User: The target is the SMI1-KNR4 cell-wall protein from Burkholderiales: MYDDLLPLKTPEKLLGNLKPVDAADLRRKHADLPDDYVSFLSRIGAGTIGRSQYSLYTGLVEPGFVYGDVPPQLAGVLLFGDDFQGFNAGFRTKTWEVVEIDPLDRRVHVAAPSFEAFIRNTIKNLL

The starting antibody Fv, numbered sequentially along each chain, is: VH: DVQLVESGGGLVQPGGSRKLSCAASGFSISPYGMHWVRQAPEMGLEWVAYISYDGSEKYYGDTVKGRFTISRDNPKNTLFLQMTSLRSEDTAMYYCARSISPFDWGPLPMAYWGQGTSVTVSS VL: NIMLTQSPSSLAVSAGERVTMSCKSTQSLYDSEYNNTGLAWYQQKPGQSPKLLIYWASTRYSGVPDRFTGSGSGTDFTLTINSVQPEDLAVYYCHQMYLGWTFGGGTKLEIK

Model: All structures and outcomes here are computed predictions, not measurements.

User: Take tyrosine in place of H:Ser101 and tryptophan in place of L:Asn35 (H: and L: mark the antibody's heavy and light chains; unprefixed residues are the target's). The serine hydrogen-bonds to Asp82 and touches Phe84; the asparagine rests against Arg51. Is this mutant predicted to bind worse?

Model: Yes, far worse, with no reliable pose. Tyrosine may not fit the serine's small polar site, though either substitution could be responsible.

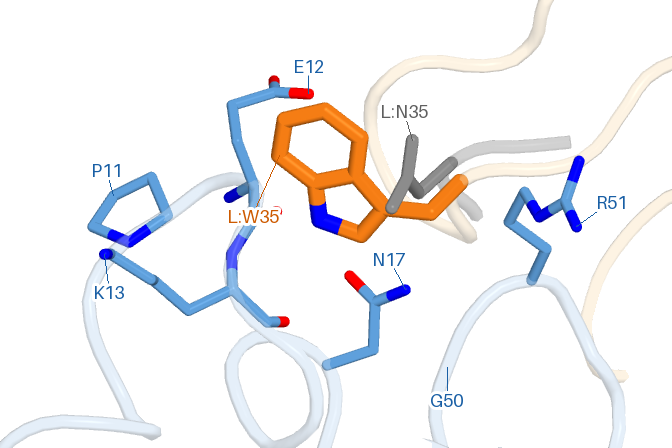
Tryptophan (orange) in place of L:Asn35 (gray) is laid onto the parent's pose, near target residues including Asn17 and Arg51 (blue). In every panel, a dashed line is a polar contact in that particular model; some don't hold up in repeat predictions, and the text doesn't count them.

User: Try isoleucine in place of H:Ser28, aspartate in place of L:Asn35, tryptophan in place of L:Tyr55 and tyrosine in place of L:Trp56. The serine hydrogen-bonds to the Phe65 and Val66 backbone, the asparagine meets Arg51, the tyrosine bonds to Phe84 and Gln85, and the tryptophan touches Ser52 and Phe84. Would this hurt the modelled grip?

Model: Yes, it would greatly weaken predicted binding. Without a trustworthy pose, contacts cannot explain which substitution matters.

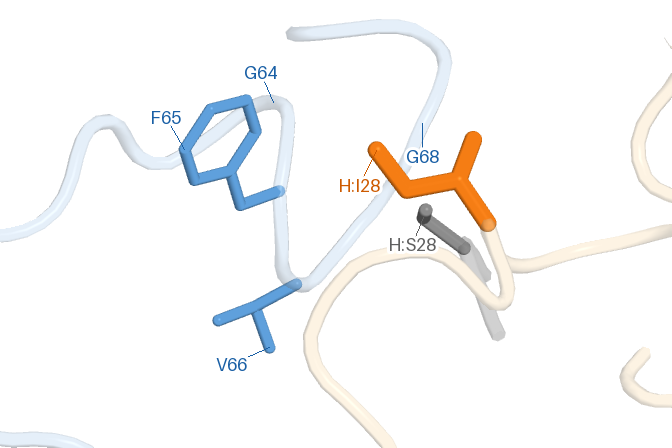
Isoleucine in place of H:Ser28 appears beside Phe65 and Val66.

User: Consider alanine in place of H:Ser101, Asp82's partner, and asparagine in place of L:Ser62, which touches Gln85 and bonds to it through its backbone. Is this a stronger predicted binder than the parent?

Model: No, much weaker, and its placement is uncertain. Alanine lacks the hydroxyl for bonding to Asp82, a plausible cost, but its effect is not isolated.

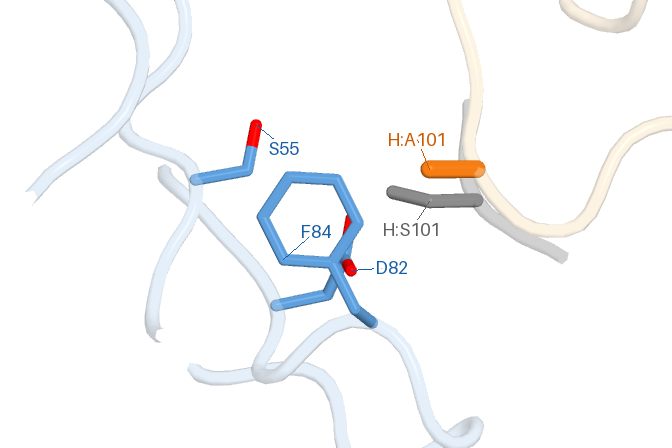
Alanine in place of H:Ser101 is shown with Ser55, Asp82 and Phe84.

User: H:Phe103 lies against Tyr57, Val61 and Phe65, while L:Tyr30 grazes Glu12. Tell me what aspartate in place of H:Phe103 and tryptophan in place of L:Tyr30 do to computed affinity.

Model: They lower it sharply, leaving no dependable pose. Putting a charge against that hydrophobic patch is probably costly.

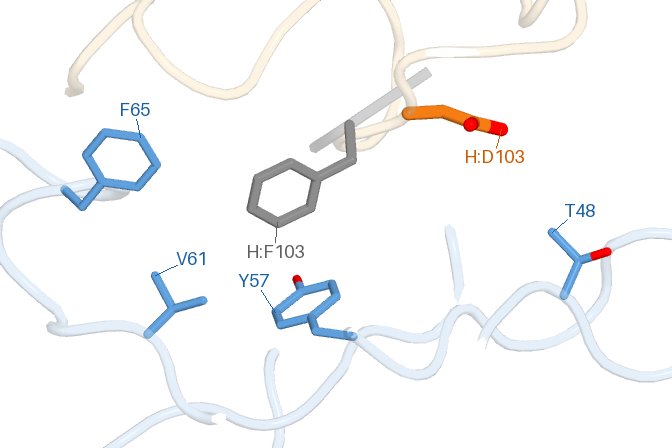
Aspartate in place of H:Phe103 is overlaid on the parent's pose beside Tyr57, Val61 and Phe65.

User: I need a predicted binder at least as good as the parent. Does glutamate in place of H:Gly26, with valine in place of H:Trp105, clear that bar? The glycine's backbone bonds to Arg106; the tryptophan covers Gly47 and Thr48 and hydrogen-bonds to Ser55.

Model: No, it falls far short, and no convincing complex emerges. Valine has neither the ring's broad surface nor its hydrogen-bond donor, which may contribute.

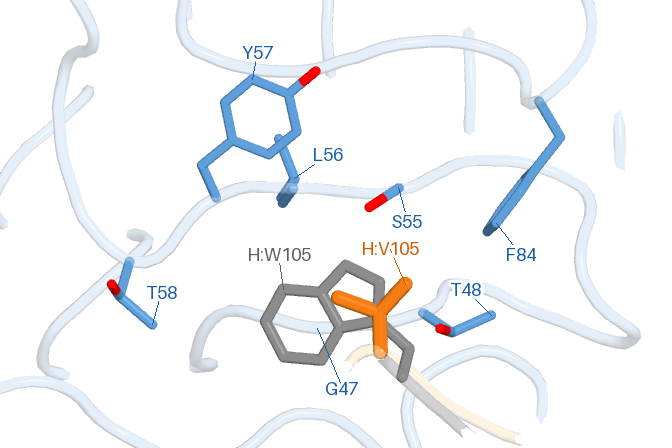
Valine in place of H:Trp105 appears with Gly47, Thr48 and Ser55.

User: Suppose we put aspartate in place of H:Gly26, tyrosine in place of H:Pro102, phenylalanine in place of H:Leu108 and aspartate in place of L:Asn36. The originals contact, respectively, Arg106, Tyr57, Phe84, and both Arg51 and Ser52. I wonder whether this makes a weaker predicted binder.

Model: Yes, a much weaker one. The new rings might crowd the interface, but the pose is too uncertain to tell.

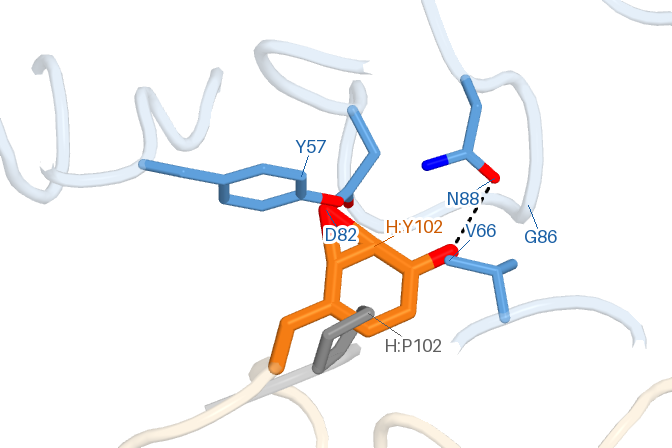
Tyrosine in place of H:Pro102 is drawn with Tyr57, Val66 and Asp82.

User: H:Tyr32 just brushes Val66, and L:Tyr61 leans on Gln85. With phenylalanine in place of H:Tyr32 and lysine in place of L:Tyr61, is binding expected to be worse?

Model: Yes, far worse, with no credible pose. Lysine may replace the flat ring against Gln85 poorly, though the pair is only assessed together.

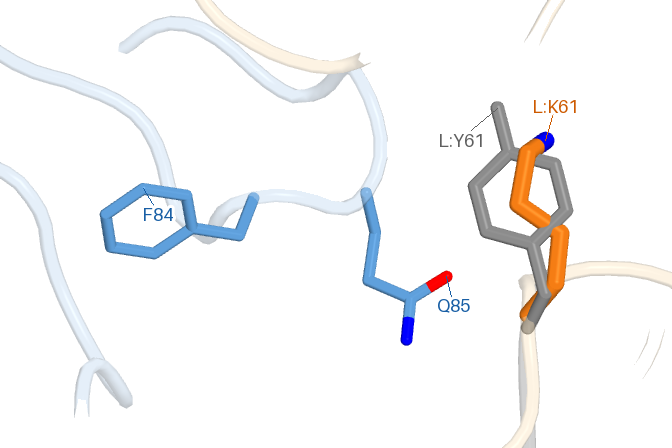
Lysine in place of L:Tyr61 is shown near Phe84 and Gln85.

User: Would tryptophan in place of H:Tyr32, at the edge of Val66, and histidine in place of L:Ser62, against Gln85, hurt the modelled grip?

Model: Yes, predicted binding weakens severely. Both side chains grow, but there are no reliable contacts to show whether size is the problem.

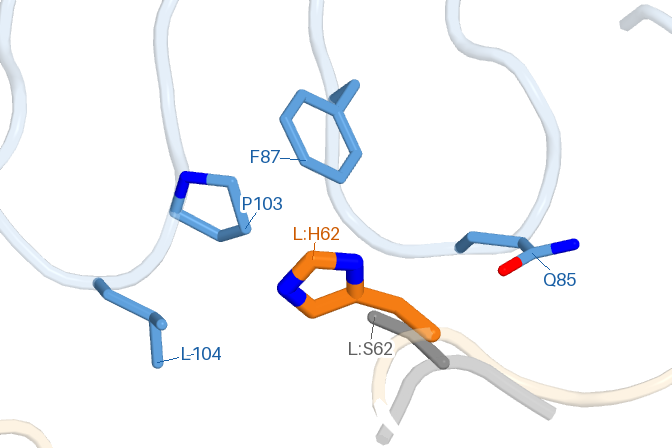
Histidine in place of L:Ser62 appears with Gln85, Phe87 and Pro103.

User: Pair histidine in place of L:Ser62, by Gln85, with phenylalanine in place of H:Ser30, which touches Phe65. Is that computed to bind more strongly than the parent?

Model: No, far more weakly, again without a settled pose. Histidine is common to both losses, making it a suspect, although it is never tried alone.

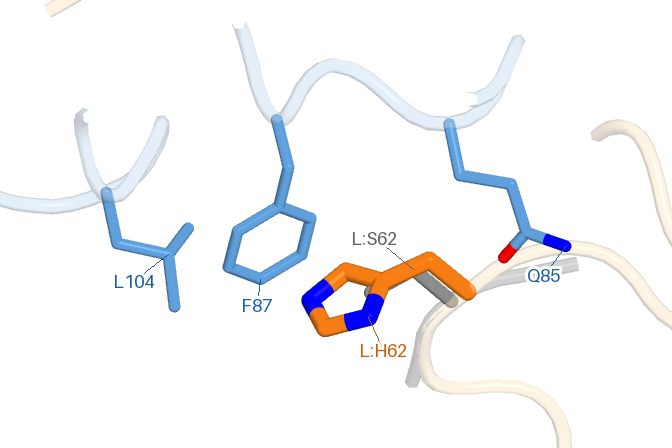
Histidine in place of L:Ser62 is drawn beside Gln85, Phe87 and Leu104.

User: Tell me what asparagine in place of H:Pro102 and histidine in place of H:Trp105 do to predicted affinity. The proline meets Tyr57; the tryptophan contacts Gly47, Thr48 and Ser55.

Model: They lower it greatly, and the complex cannot be modelled with confidence. Both positions become more polar, probably sacrificing hydrophobic packing.

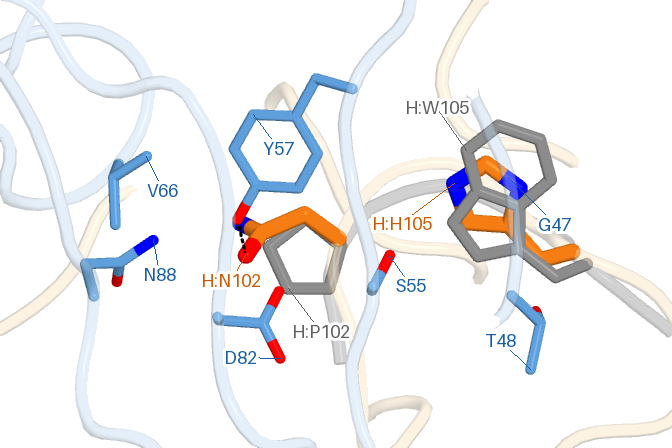
Histidine in place of H:Trp105 and asparagine in place of H:Pro102 appear with Thr48, Ser55 and Tyr57.

User: Now take leucine in place of H:Pro102, against Tyr57, and leucine in place of L:Ser62, against Gln85. Does predicted binding at least match the parent's?

Model: Yes, and surpasses it, so this mutant becomes the parent. H:Leu102 keeps Tyr57 and reaches Val66, while L:Leu62 keeps the Gln85 contacts and adds Phe87. Nearby, L:Trp56 trades Phe84 packing for a bond to the Ser52 backbone, and L:Tyr55 loses its Phe84 backbone bond and Gln85 packing. The leucines' added hydrophobic contact plausibly outweighs those losses.

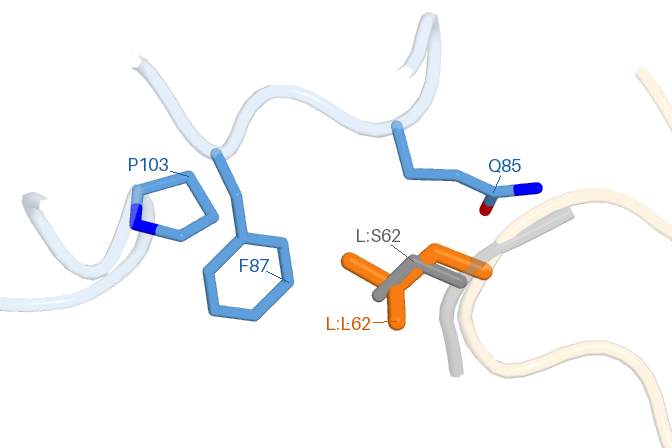
Leucine in place of L:Ser62 is shown with Gln85, Phe87 and Pro103.

User: L:Thr59 skims Gln85, and the backbone of L:Arg60 bonds to it. Might tyrosine in place of L:Thr59 and serine in place of L:Arg60 make a weaker predicted binder?

Model: Yes, a weaker one, so the parent stays. The tyrosine reaches Gln53, the serine keeps the backbone bond, and H:Leu108 and L:Trp56 regain Phe84. However, L:Tyr55 loses its Phe84 packing and L:Trp56 its Ser52 bond, suggesting an unfavorable rearrangement overall.

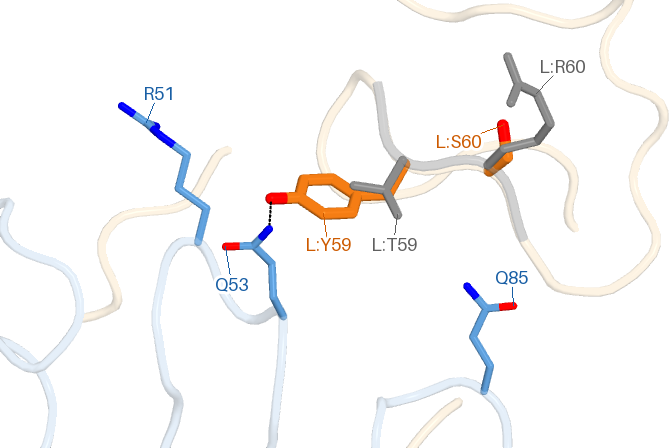
Tyrosine in place of L:Thr59 and serine in place of L:Arg60 appear near Arg51, Gln53 and Gln85.

User: H:Ser28 bonds to the backbone of Phe65 and Val66, and H:Pro31 nestles against both residues. Is a mutant with isoleucine in place of H:Ser28 and glutamine in place of H:Pro31 expected to bind worse?

Model: Yes, worse, and it is dropped. Both new residues touch Phe65, isoleucine also through a backbone bond, but neither holds Val66. H:Ser30 and H:Phe103 lose Phe65, and H:Gly26 loses Arg106. The hydroxyl and rigid proline may help seat this loop against the target's helix.

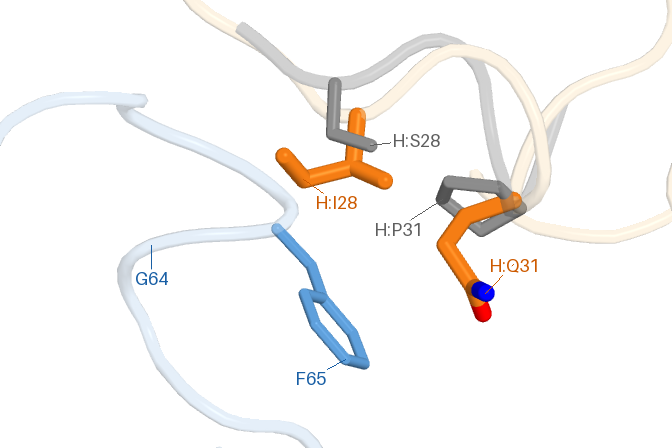
Isoleucine in place of H:Ser28 and glutamine in place of H:Pro31 appear by Gly64 and Phe65, with the parent laid onto the new pose.

User: In the current parent, H:Leu108 only grazes Phe84, and the backbone of L:Tyr34 bonds to Asn17. Would methionine in place of H:Leu108 and leucine in place of L:Tyr34 hurt the modelled grip?

Model: No, they would improve it, and both carry forward. Methionine settles against Phe84, while leucine keeps the Asn17 bond, which needs no particular side chain. Methionine's flexible reach may explain the gain, though either substitution could contribute.

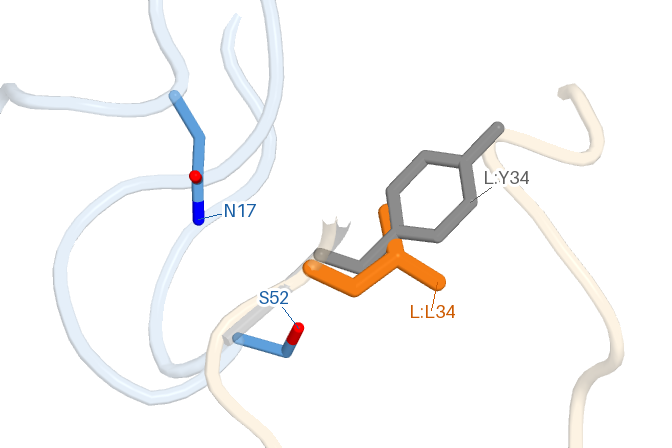
Leucine in place of L:Tyr34 is drawn with Asn17 and Ser52.

User: Consider phenylalanine in place of H:Tyr32, asparagine in place of H:Ser99, glutamine in place of L:Tyr55 and arginine in place of L:Tyr61. H:Tyr32 brushes Val66, and H:Ser99 has no stable target contact. The framework residue L:Tyr55 touches Phe84 and bonds to Gln85, while L:Tyr61 now hardly reaches either. Is this a stronger predicted binder than the parent?

Model: Yes, stronger, and all four are kept. Glutamine and arginine both hydrogen-bond to the Phe84 backbone, and arginine lies along Gln85. H:Phe32 meets Val66, which H:Leu102 releases; L:Asn36 loses its Ser52 packing, and H:Asn99 makes no lasting contact. Long hydrogen-bond donors may suit that backbone, but no substitution can take sole credit.

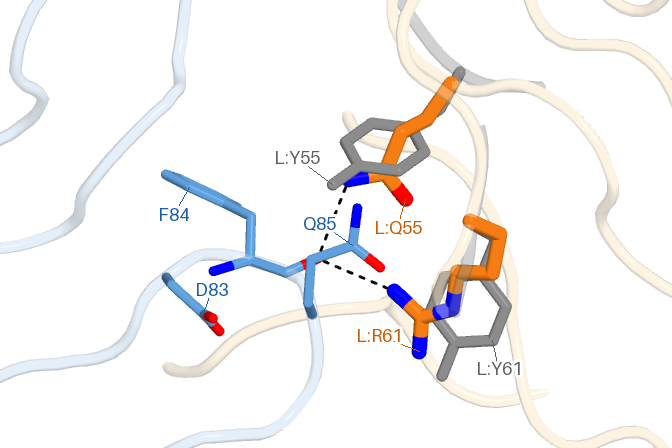
Glutamine in place of L:Tyr55 and arginine in place of L:Tyr61 appear with Asp83, Phe84 and Gln85.

User: Which design is best overall?

Model: That last mutant, which has a confidently modelled interface and is predicted to bind far better than the start: VH: DVQLVESGGGLVQPGGSRKLSCAASGFSISPFGMHWVRQAPEMGLEWVAYISYDGSEKYYGDTVKGRFTISRDNPKNTLFLQMTSLRSEDTAMYYCARNISLFDWGPMPMAYWGQGTSVTVSS VL: NIMLTQSPSSLAVSAGERVTMSCKSTQSLYDSELNNTGLAWYQQKPGQSPKLLIQWASTRRLGVPDRFTGSGSGTDFTLTINSVQPEDLAVYYCHQMYLGWTFGGGTKLEIK

It carries H:Phe32, H:Asn99, H:Leu102, H:Met108, L:Leu34, L:Gln55, L:Arg61 and L:Leu62.

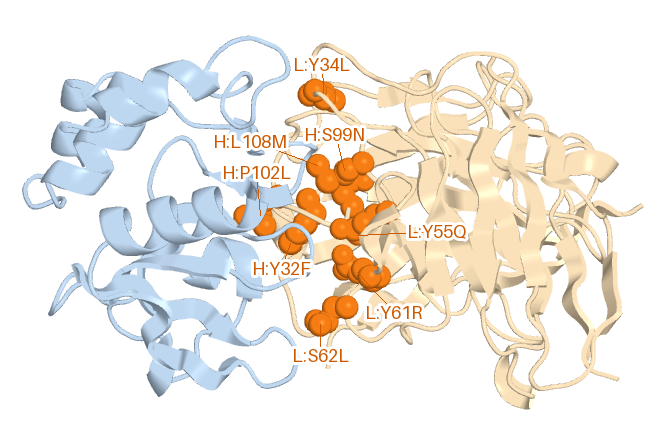
The whole complex shows the target in pale blue and the binder in pale orange, with side chains changed from the start as orange spheres.

User: What does this target want from a binder?

Model: The predictions favor hydrophobic side chains over Tyr57, Val61, Phe65 and Val66, supplied by H:Pro31, H:Phe32, H:Leu102 and H:Phe103, with the large ring of H:Trp105 across Gly47 and Thr48. Flexible nonpolar residues appear to suit Phe84 and Phe87, as with H:Met108 and L:Leu62.

They also favor keeping small hydrogen-bonding residues at H:Ser28, H:Ser101 and L:Asn36, and offering the Phe84 backbone longer donors such as L:Gln55 and L:Arg61. The binder's own backbone bonds to Asn17, Gln85 and Arg106.

Because substitutions always come in groups, the warnings are tentative: avoid charge at H:103, smaller residues at H:105, losing the serine at H:28 or H:101, and histidine or asparagine at L:62. Position matters less than the particular replacement at H:102 and L:62, where leucines improve predicted binding although mutants with other choices fare far worse.